The starting design is a nanobody that sits across a short helix, neighbouring strands and loops of its target, a zinc finger domain-containing protein. All structures and binding changes described here are predictions of a computational model, not observations.

Target sequence: MSNSSQSHSEAPSPAGSERPATDARPAKPPRIRVSKDGPYLVSGSVPLSKKTIGTNAKRESVAWLEDGPIEAPATYALCRCGHSATKPFCDGSHTRLGFDGSETADRAEYITRAQLYPGSAMSLSDDETLCAFARFCDPHGQIWSQPPATDDPSRAQQFVAQANACPGGRLVAWDNRTGKPIETHHDPEISVIEDPAEGVSGPLWVQGGITVEAGDGFVYERRNRVALCRCGQSQNKPFCDGTHASIGFKDGL

Starting nanobody: QVQLQESGGGLVQAGGSLRLSCAASGSDFIIYAMDWDRQAPGKQRELVATIFFNGKAKYADSVKGRFTISRDNAKNTVYLQMNSLKPEDTAVYYCNALVSTTGGKKERYWGQGTQVTVSS

Computed backbone of the complex, before any changes:
């Protein structure tokens, strides 16, 4: 279905003729613009899907479940205020409600903000202001207990998978020798999150290094995993801070 | 406990280069950030450069383009490459490390300093 998402970026041919036997043109880069007191404006033919947090018998978050694609054109607007009647898409409710979309998130780069937990081969960084309350950190005695065991390859693999399941990028695994993050590769994608264990709908999960631009033109640090508030009530806008869970946010999907 | 050892200081002519090293030793630690500070006689100590665990670096305006901070995490060593040195760069250079230990606590450790003298 990604082929249909390029339609606006191609120059139309005059009627009636050709096949361009032309090489495929580069797609526009994926981009999210945070509009002032309004929606997220998405461009670059970013796929949109729905994903559900899966839990084990102890109600610990252990899996991301694919719920399938959501039809979206090459450019689209995603509800940020939490009140669209056509969620996940914007319907203008933000204007009617006087949505205060003021962006209050710290603009310093992640590494300058995060607390670093050293381990034997790998370290964990944690910026809890980015917690999306997805709770993938809970299994295995909680992720903060795992770095000392990372000299064991099987424990290191488990630790890396656990850190990378965090949708907000709050938690990052690091290679102690190189200082480089150990990130699961993601193609650009946006997913709406459902969280049945908590009875709520969650944030937008932004994967694959999509550029996020503030309403004033500032470009936030490019990151592989980002959780954007769509409940309208984060204290760390545009990023999710878990408030959707405390207010019982549901999007009706 | 973490100990820091500076090396690489010395006397150099203006326009020359020096490479400072700061080696950290100890157990169960990671250098979260390393600063190089300098203090010339009769002047206040000033921050010269910072490098974070992931290699992100920041510089004082007075040294941008001439100095490069780098790190080798496997050796727990941070380097300050100083090029195009000027007499105004003459100072004692101190490394200090913000170290992360068990439980994520940050503790700051200081080296003893190494003299850099730039002659005309």

Numbering runs sequentially along each chain, rather than by an antibody scheme. In the binder's CDR1, Ile30 rests against target Leu116, Pro118 and Asn176, while Tyr32 touches Leu116 and hydrogen-bonds to the helix backbone at Ile111 and Thr112. In CDR2, Phe52 lies on that helix, Phe53 meets target Leu116, Trp174 and Gly179, Asn54 touches Ile111 and Trp174, and Lys56 forms a salt bridge with Glu109. In CDR3, Ser100 hydrogen-bonds to the backbone of target Leu116, and the Gly104 backbone to Gln115. Framework Asn73 touches target Arg177.

Each design is compared with the reference, the best design so far, which is initially this one.

## Design 1: T101F and T102P

Together, T101F and T102P give a large predicted gain. Both CDR3 positions only graze target Pro118, before and after. The differences lie elsewhere: binder Phe53 reaches target Asn176, Ser100 meets Pro118 while losing its hydrogen bond to Leu116, and Lys106 touches Gln115. Proline restricts the backbone, so the loop may settle into a more suitable shape, although neither replacement can be credited alone. This becomes the reference.

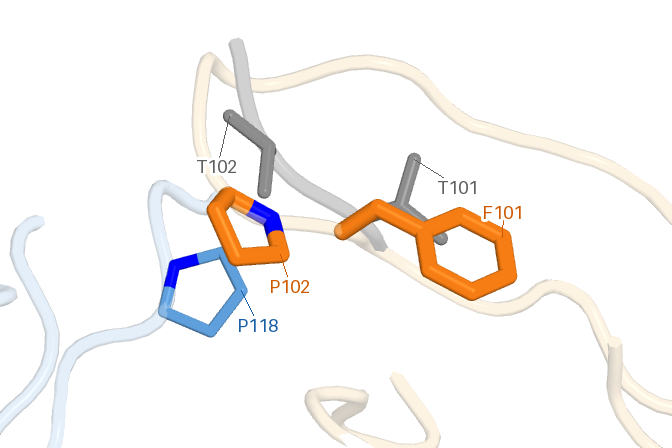
T101F and T102P beside target Pro118, with old side chains in gray, new ones in orange and target residues in blue. Throughout, dashed lines are the polar contacts of just the one model drawn; the description keeps to bonds found in a majority of the models.

## Design 2: F53Y and G103L

The pair F53Y and G103L is far inferior by the score, and no reliable bound arrangement emerges. In the reference, binder Phe53 nestles among target Leu116, Trp174, Asn176 and Gly179, while Gly103 in CDR3 just brushes Tyr117. An added hydroxyl could crowd the ring's site, or leucine could restrict the loop. Neither is kept.

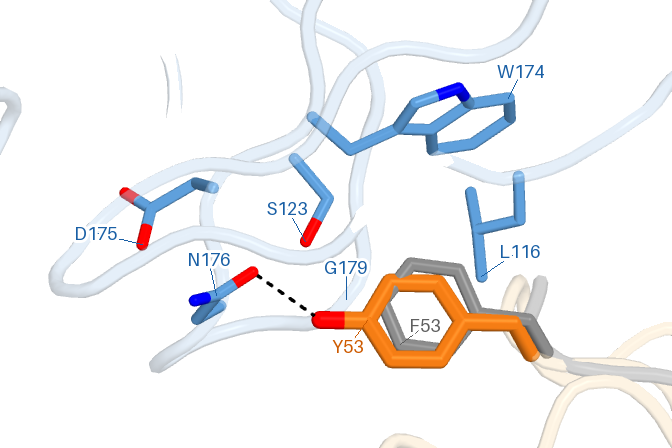
F53Y among target Leu116, Trp174, Asn176 and Gly179.

## Design 3: S100A

S100A is predicted to destabilize the complex. Alanine touches target Leu116 and Pro118 just as serine does, so the contacts do not explain the loss. The missing hydroxyl might help organize CDR3. Serine stays.

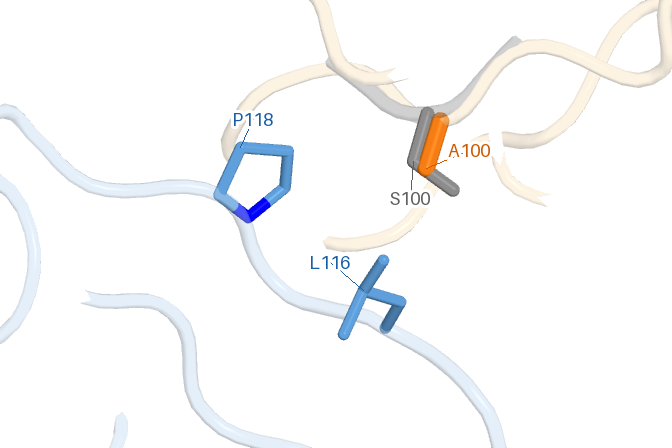
S100A next to target Leu116 and Pro118.

## Design 4: F53D

F53D is predicted to be severely damaging, leaving the binder's placement uncertain. The replacement removes the CDR2 ring that lies against target Leu116 and Trp174 and supplies a short, charged side chain. Aspartate probably covers this nonpolar surface poorly and is costly to shield from water. Phe53 is retained.

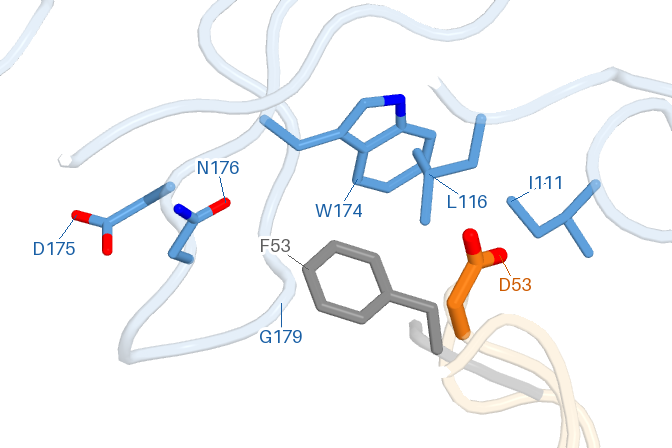
F53D, laid onto the earlier design's pose, near target Leu116, Trp174, Asn176 and Gly179.

## Design 5: F52N

F52N brings a large predicted loss, and the model cannot dock the binder convincingly. Binder Phe52 normally covers Ile111 and Thr112 on the target helix. A small polar amide presumably cannot replace that broad hydrophobic face, and the reference is unchanged.

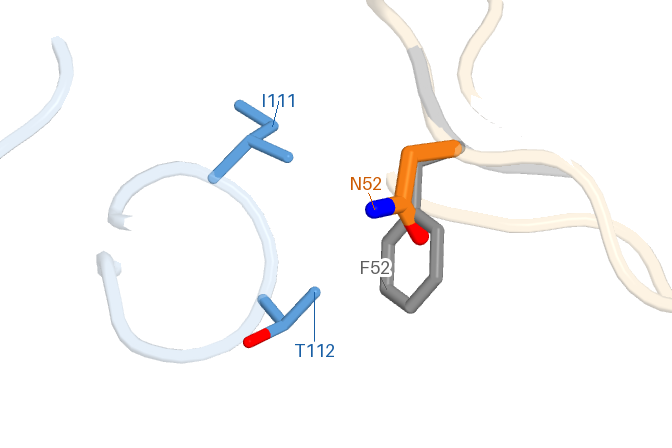
F52N, laid onto the earlier design's pose, beside target Ile111 and Thr112.

## Design 6: K106T

K106T is predicted to be advantageous. Lys106 in CDR3 touches target Gln115, whereas threonine makes no lasting contact. Meanwhile, binder Tyr32 gains contact with target Ile111, and Lys56 loses contact with Ile111 and Thr112. These shifts offer no clear explanation, though a shorter, less flexible side chain may suit the loop. Thr106 joins the reference.

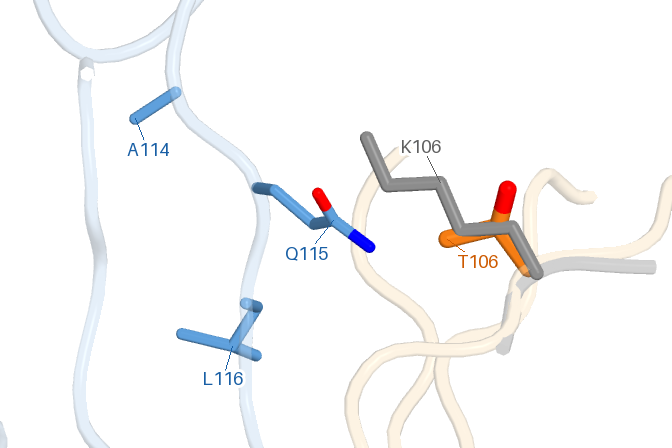
K106T near target Ala114, Gln115 and Leu116.

## Design 7: M34L and F52Y

With M34L and F52Y, the design is superior by the score. Position 34 in CDR1 has no persistent target contact as either residue, so any effect is probably indirect. Tyr52 keeps an aromatic ring on target Ile111 and Thr112, and binder Lys56 regains contact with Ile111. The site evidently has room for a hydroxyl, but the gain belongs to the pair. Both replacements enter the reference.

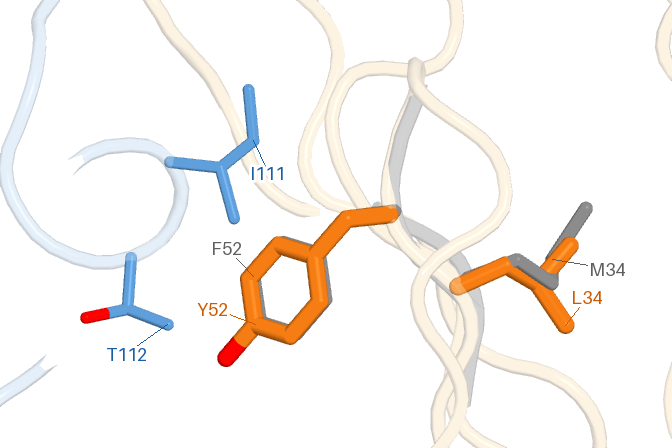
F52Y and M34L, shown with target Ile111 and Thr112.

## Design 8: I30P and G104R

Combining I30P with G104R is predicted to destabilize the complex greatly, with no dependable binding geometry. In the reference, binder Ile30 leans on target Leu116 and Pro118, and the Gly104 backbone hydrogen-bonds to Gln115. Proline could distort CDR1, while arginine could disfavor a backbone shape available to glycine. Either might be responsible, and both are dropped.

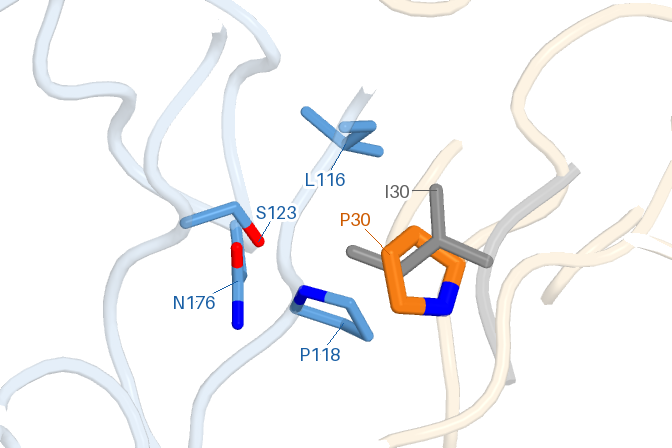
I30P near target Leu116, Pro118 and Asn176.

## Design 9: N54K and K56L

N54K with K56L produces a large predicted loss, and the model finds no settled position for the binder. A long, charged lysine replaces the compact Asn54 beside target Ile111 and Trp174. Leucine at 56, being uncharged, cannot form the salt bridge to target Glu109. Both are plausible costs, and neither replacement is carried forward.

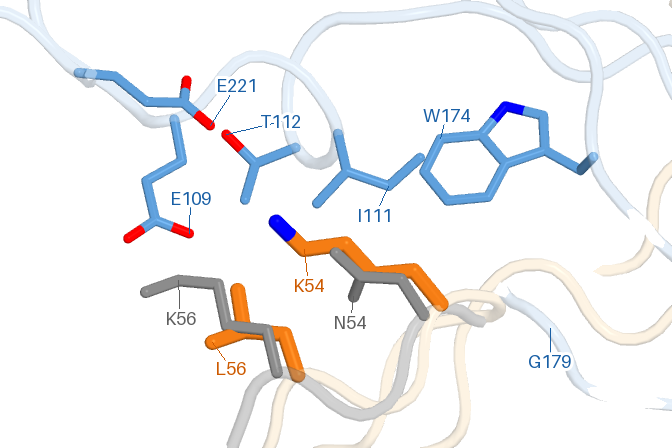
N54K and K56L near target Glu109, Ile111, Thr112 and Trp174.

## Design 10: I30T

The single replacement I30T is inferior by the score. Threonine still touches target Leu116 and Pro118, but binder Phe53 loses contact with Asn176. Although both side chains branch near the backbone, threonine is smaller and more polar, so it probably matches this hydrophobic patch less well. Ile30 remains.

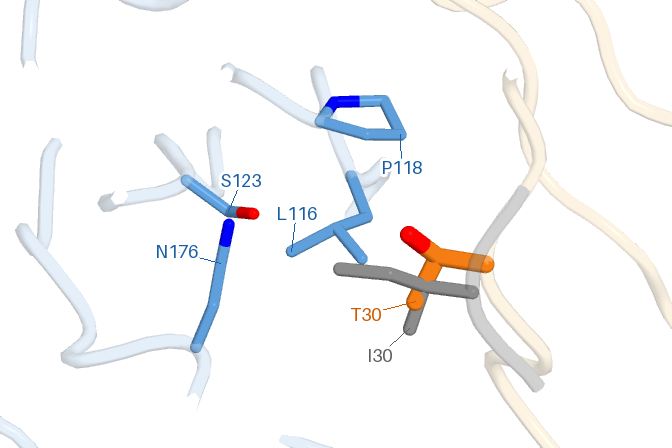
I30T beside target Leu116, Pro118 and Asn176.

## Design 11: F53W and F101A

F53W together with F101A is predicted to be highly damaging, and the resulting complex is too uncertain to read contacts from. Tryptophan may be too bulky for the space between target Leu116, Trp174, Asn176 and Gly179. Binder Phe101 only skims Leu116 and Pro118, but its ring could support CDR3. The two effects cannot be separated, and both phenylalanines stay.

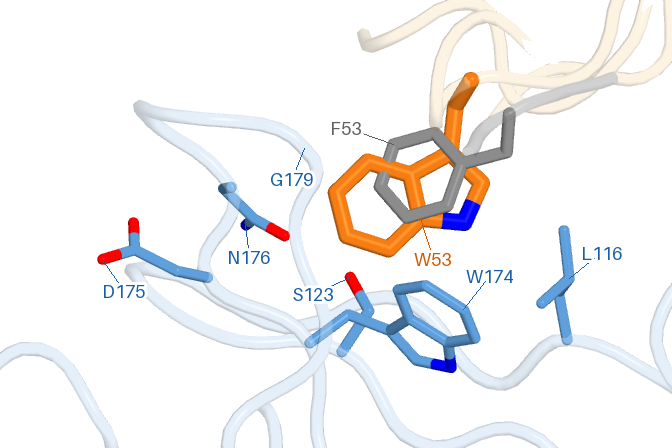
F53W among target Leu116, Trp174, Asn176 and Gly179.

## Design 12: Y52L and S100T

The score places Y52L with S100T far below the reference. Leu52 makes only glancing contact with target Ile111 and Thr112, and binder Lys56 loses Ile111. Thr100 preserves the contacts with target Leu116 and Pro118. Framework Asn73 gains a hydrogen bond to the backbone of target Asn176 and touches Arg177, yet this does not compensate. As with F52N, losing the ring is a likely cause, although Thr100 may contribute. The pair is set aside.

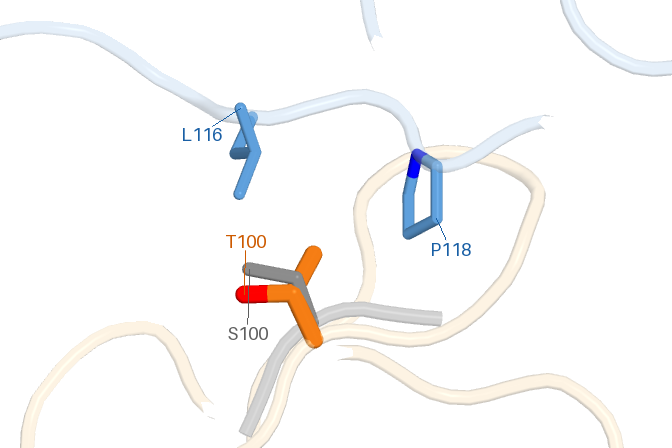
S100T next to target Leu116 and Pro118.

## Design 13: I30N and G104I

I30N and G104I amount to a steep predicted loss, with no trustworthy pose. Asparagine puts a polar group where binder Ile30 meets target Leu116 and Pro118, echoing I30T. Isoleucine constrains the backbone at 104, where glycine hydrogen-bonds to target Gln115. The blame cannot be divided, and the reference stands.

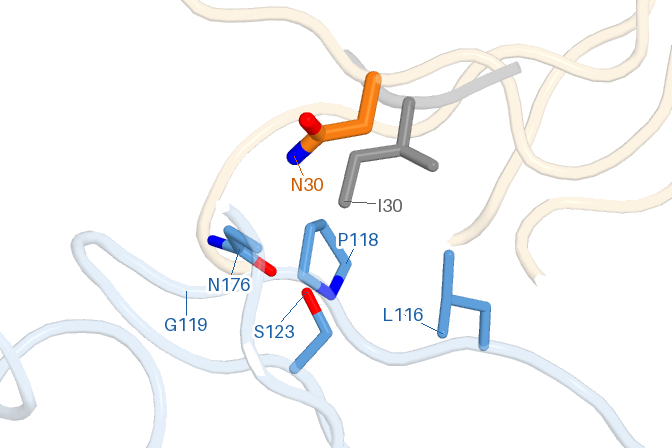
I30N near target Leu116, Pro118 and Asn176.

## Design 14: N54L

N54L alone is predicted to destabilize the complex strongly, and the binder's location becomes doubtful. Binder Asn54 touches target Ile111 and Trp174, so a hydrophobic replacement might seem suitable. However, asparagine often supports tight turns, and its shape or hydrogen bonding may matter to CDR2 in a way that leucine, and perhaps lysine, cannot reproduce. Asn54 is kept.

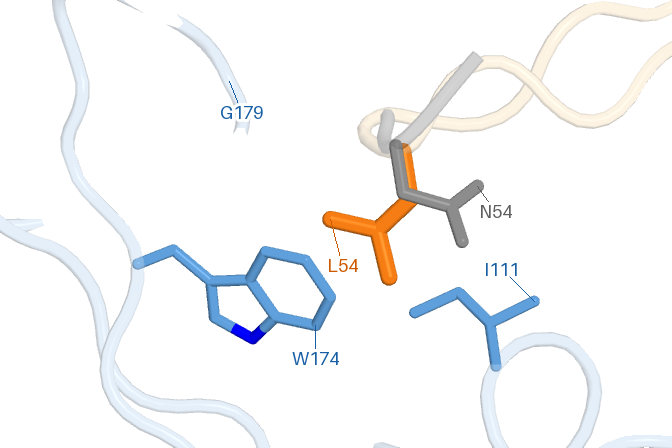
N54L beside target Ile111, Trp174 and Gly179.

## Design 15: K56H and G104H

The combination of K56H and G104H is far inferior by the score. His56 still touches target Glu109 and Ile111, but the salt bridge disappears, as fits a shorter, mostly neutral side chain. In place of glycine's backbone bond, His104 hydrogen-bonds to target Gln115 and Tyr117 and rests against Tyr117. These new contacts apparently fail to offset the lost charge pair, strain in CDR3, or both. Neither histidine is adopted.

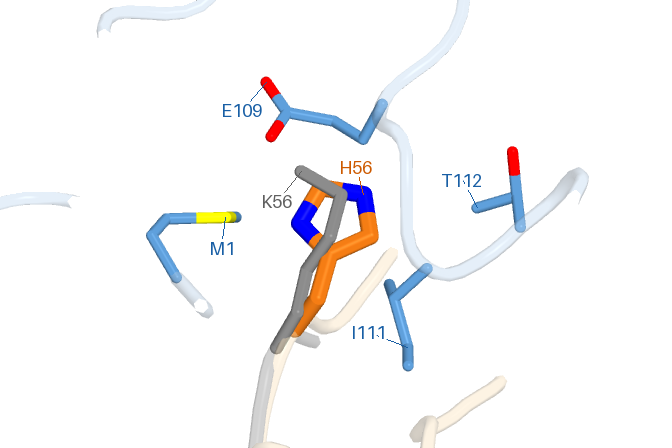
K56H near target Glu109, Ile111 and Thr112.

## The resulting design

The best overall is design 7, carrying M34L, F52Y, T101F, T102P and K106T. It is far superior to the start by the score, and its interface is modelled with confidence.

Final nanobody: QVQLQESGGGLVQAGGSLRLSCAASGSDFIIYALDWDRQAPGKQRELVATIYFNGKAKYADSVKGRFTISRDNAKNTVYLQMNSLKPEDTAVYYCNALVSFPGGKTERYWGQGTQVTVSS

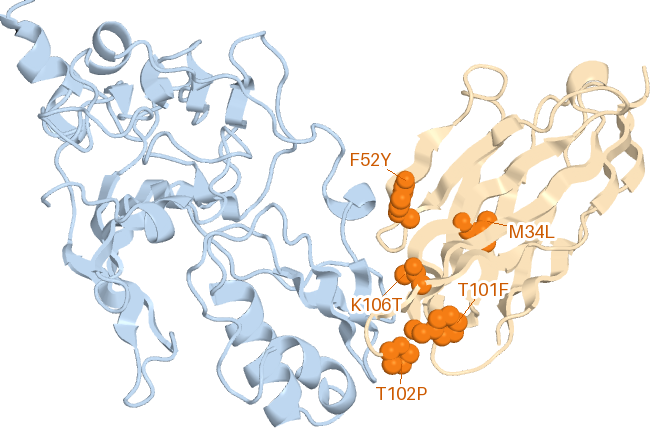
The whole final complex, with the target in pale blue, the binder in pale orange and side chains that differ from the start as orange spheres.

## What this target wants

The predictions favor hydrophobic coverage of two neighbouring areas. On the target helix, Ile111 and Thr112 suit an aromatic ring at binder position 52, either phenylalanine or tyrosine. Around target Leu116, Pro118 and Trp174, the preferred residues are Ile30 and Phe53. Binder Tyr32 spans both areas and hydrogen-bonds to the backbone of target Ile111 and Ala114, though it is never varied.

Among polar contacts, the predictions favor compact Asn54, Ser100 with its hydroxyl, and positively charged Lys56 opposite target Glu109. Gly104 supplies a backbone hydrogen bond to target Gln115. The evidence for Lys56 and Gly104 comes only from paired replacements. In CDR3, Phe101 and Pro102 together, and Thr106, are favored despite little or no direct contact.

The predictions argue against small polar residues at 30 or 52, aspartate at 53, leucine at 54 and alanine at 100. More tentatively, they discourage enlarging the ring at 53, removing the charge at 56 or adding bulk at 104.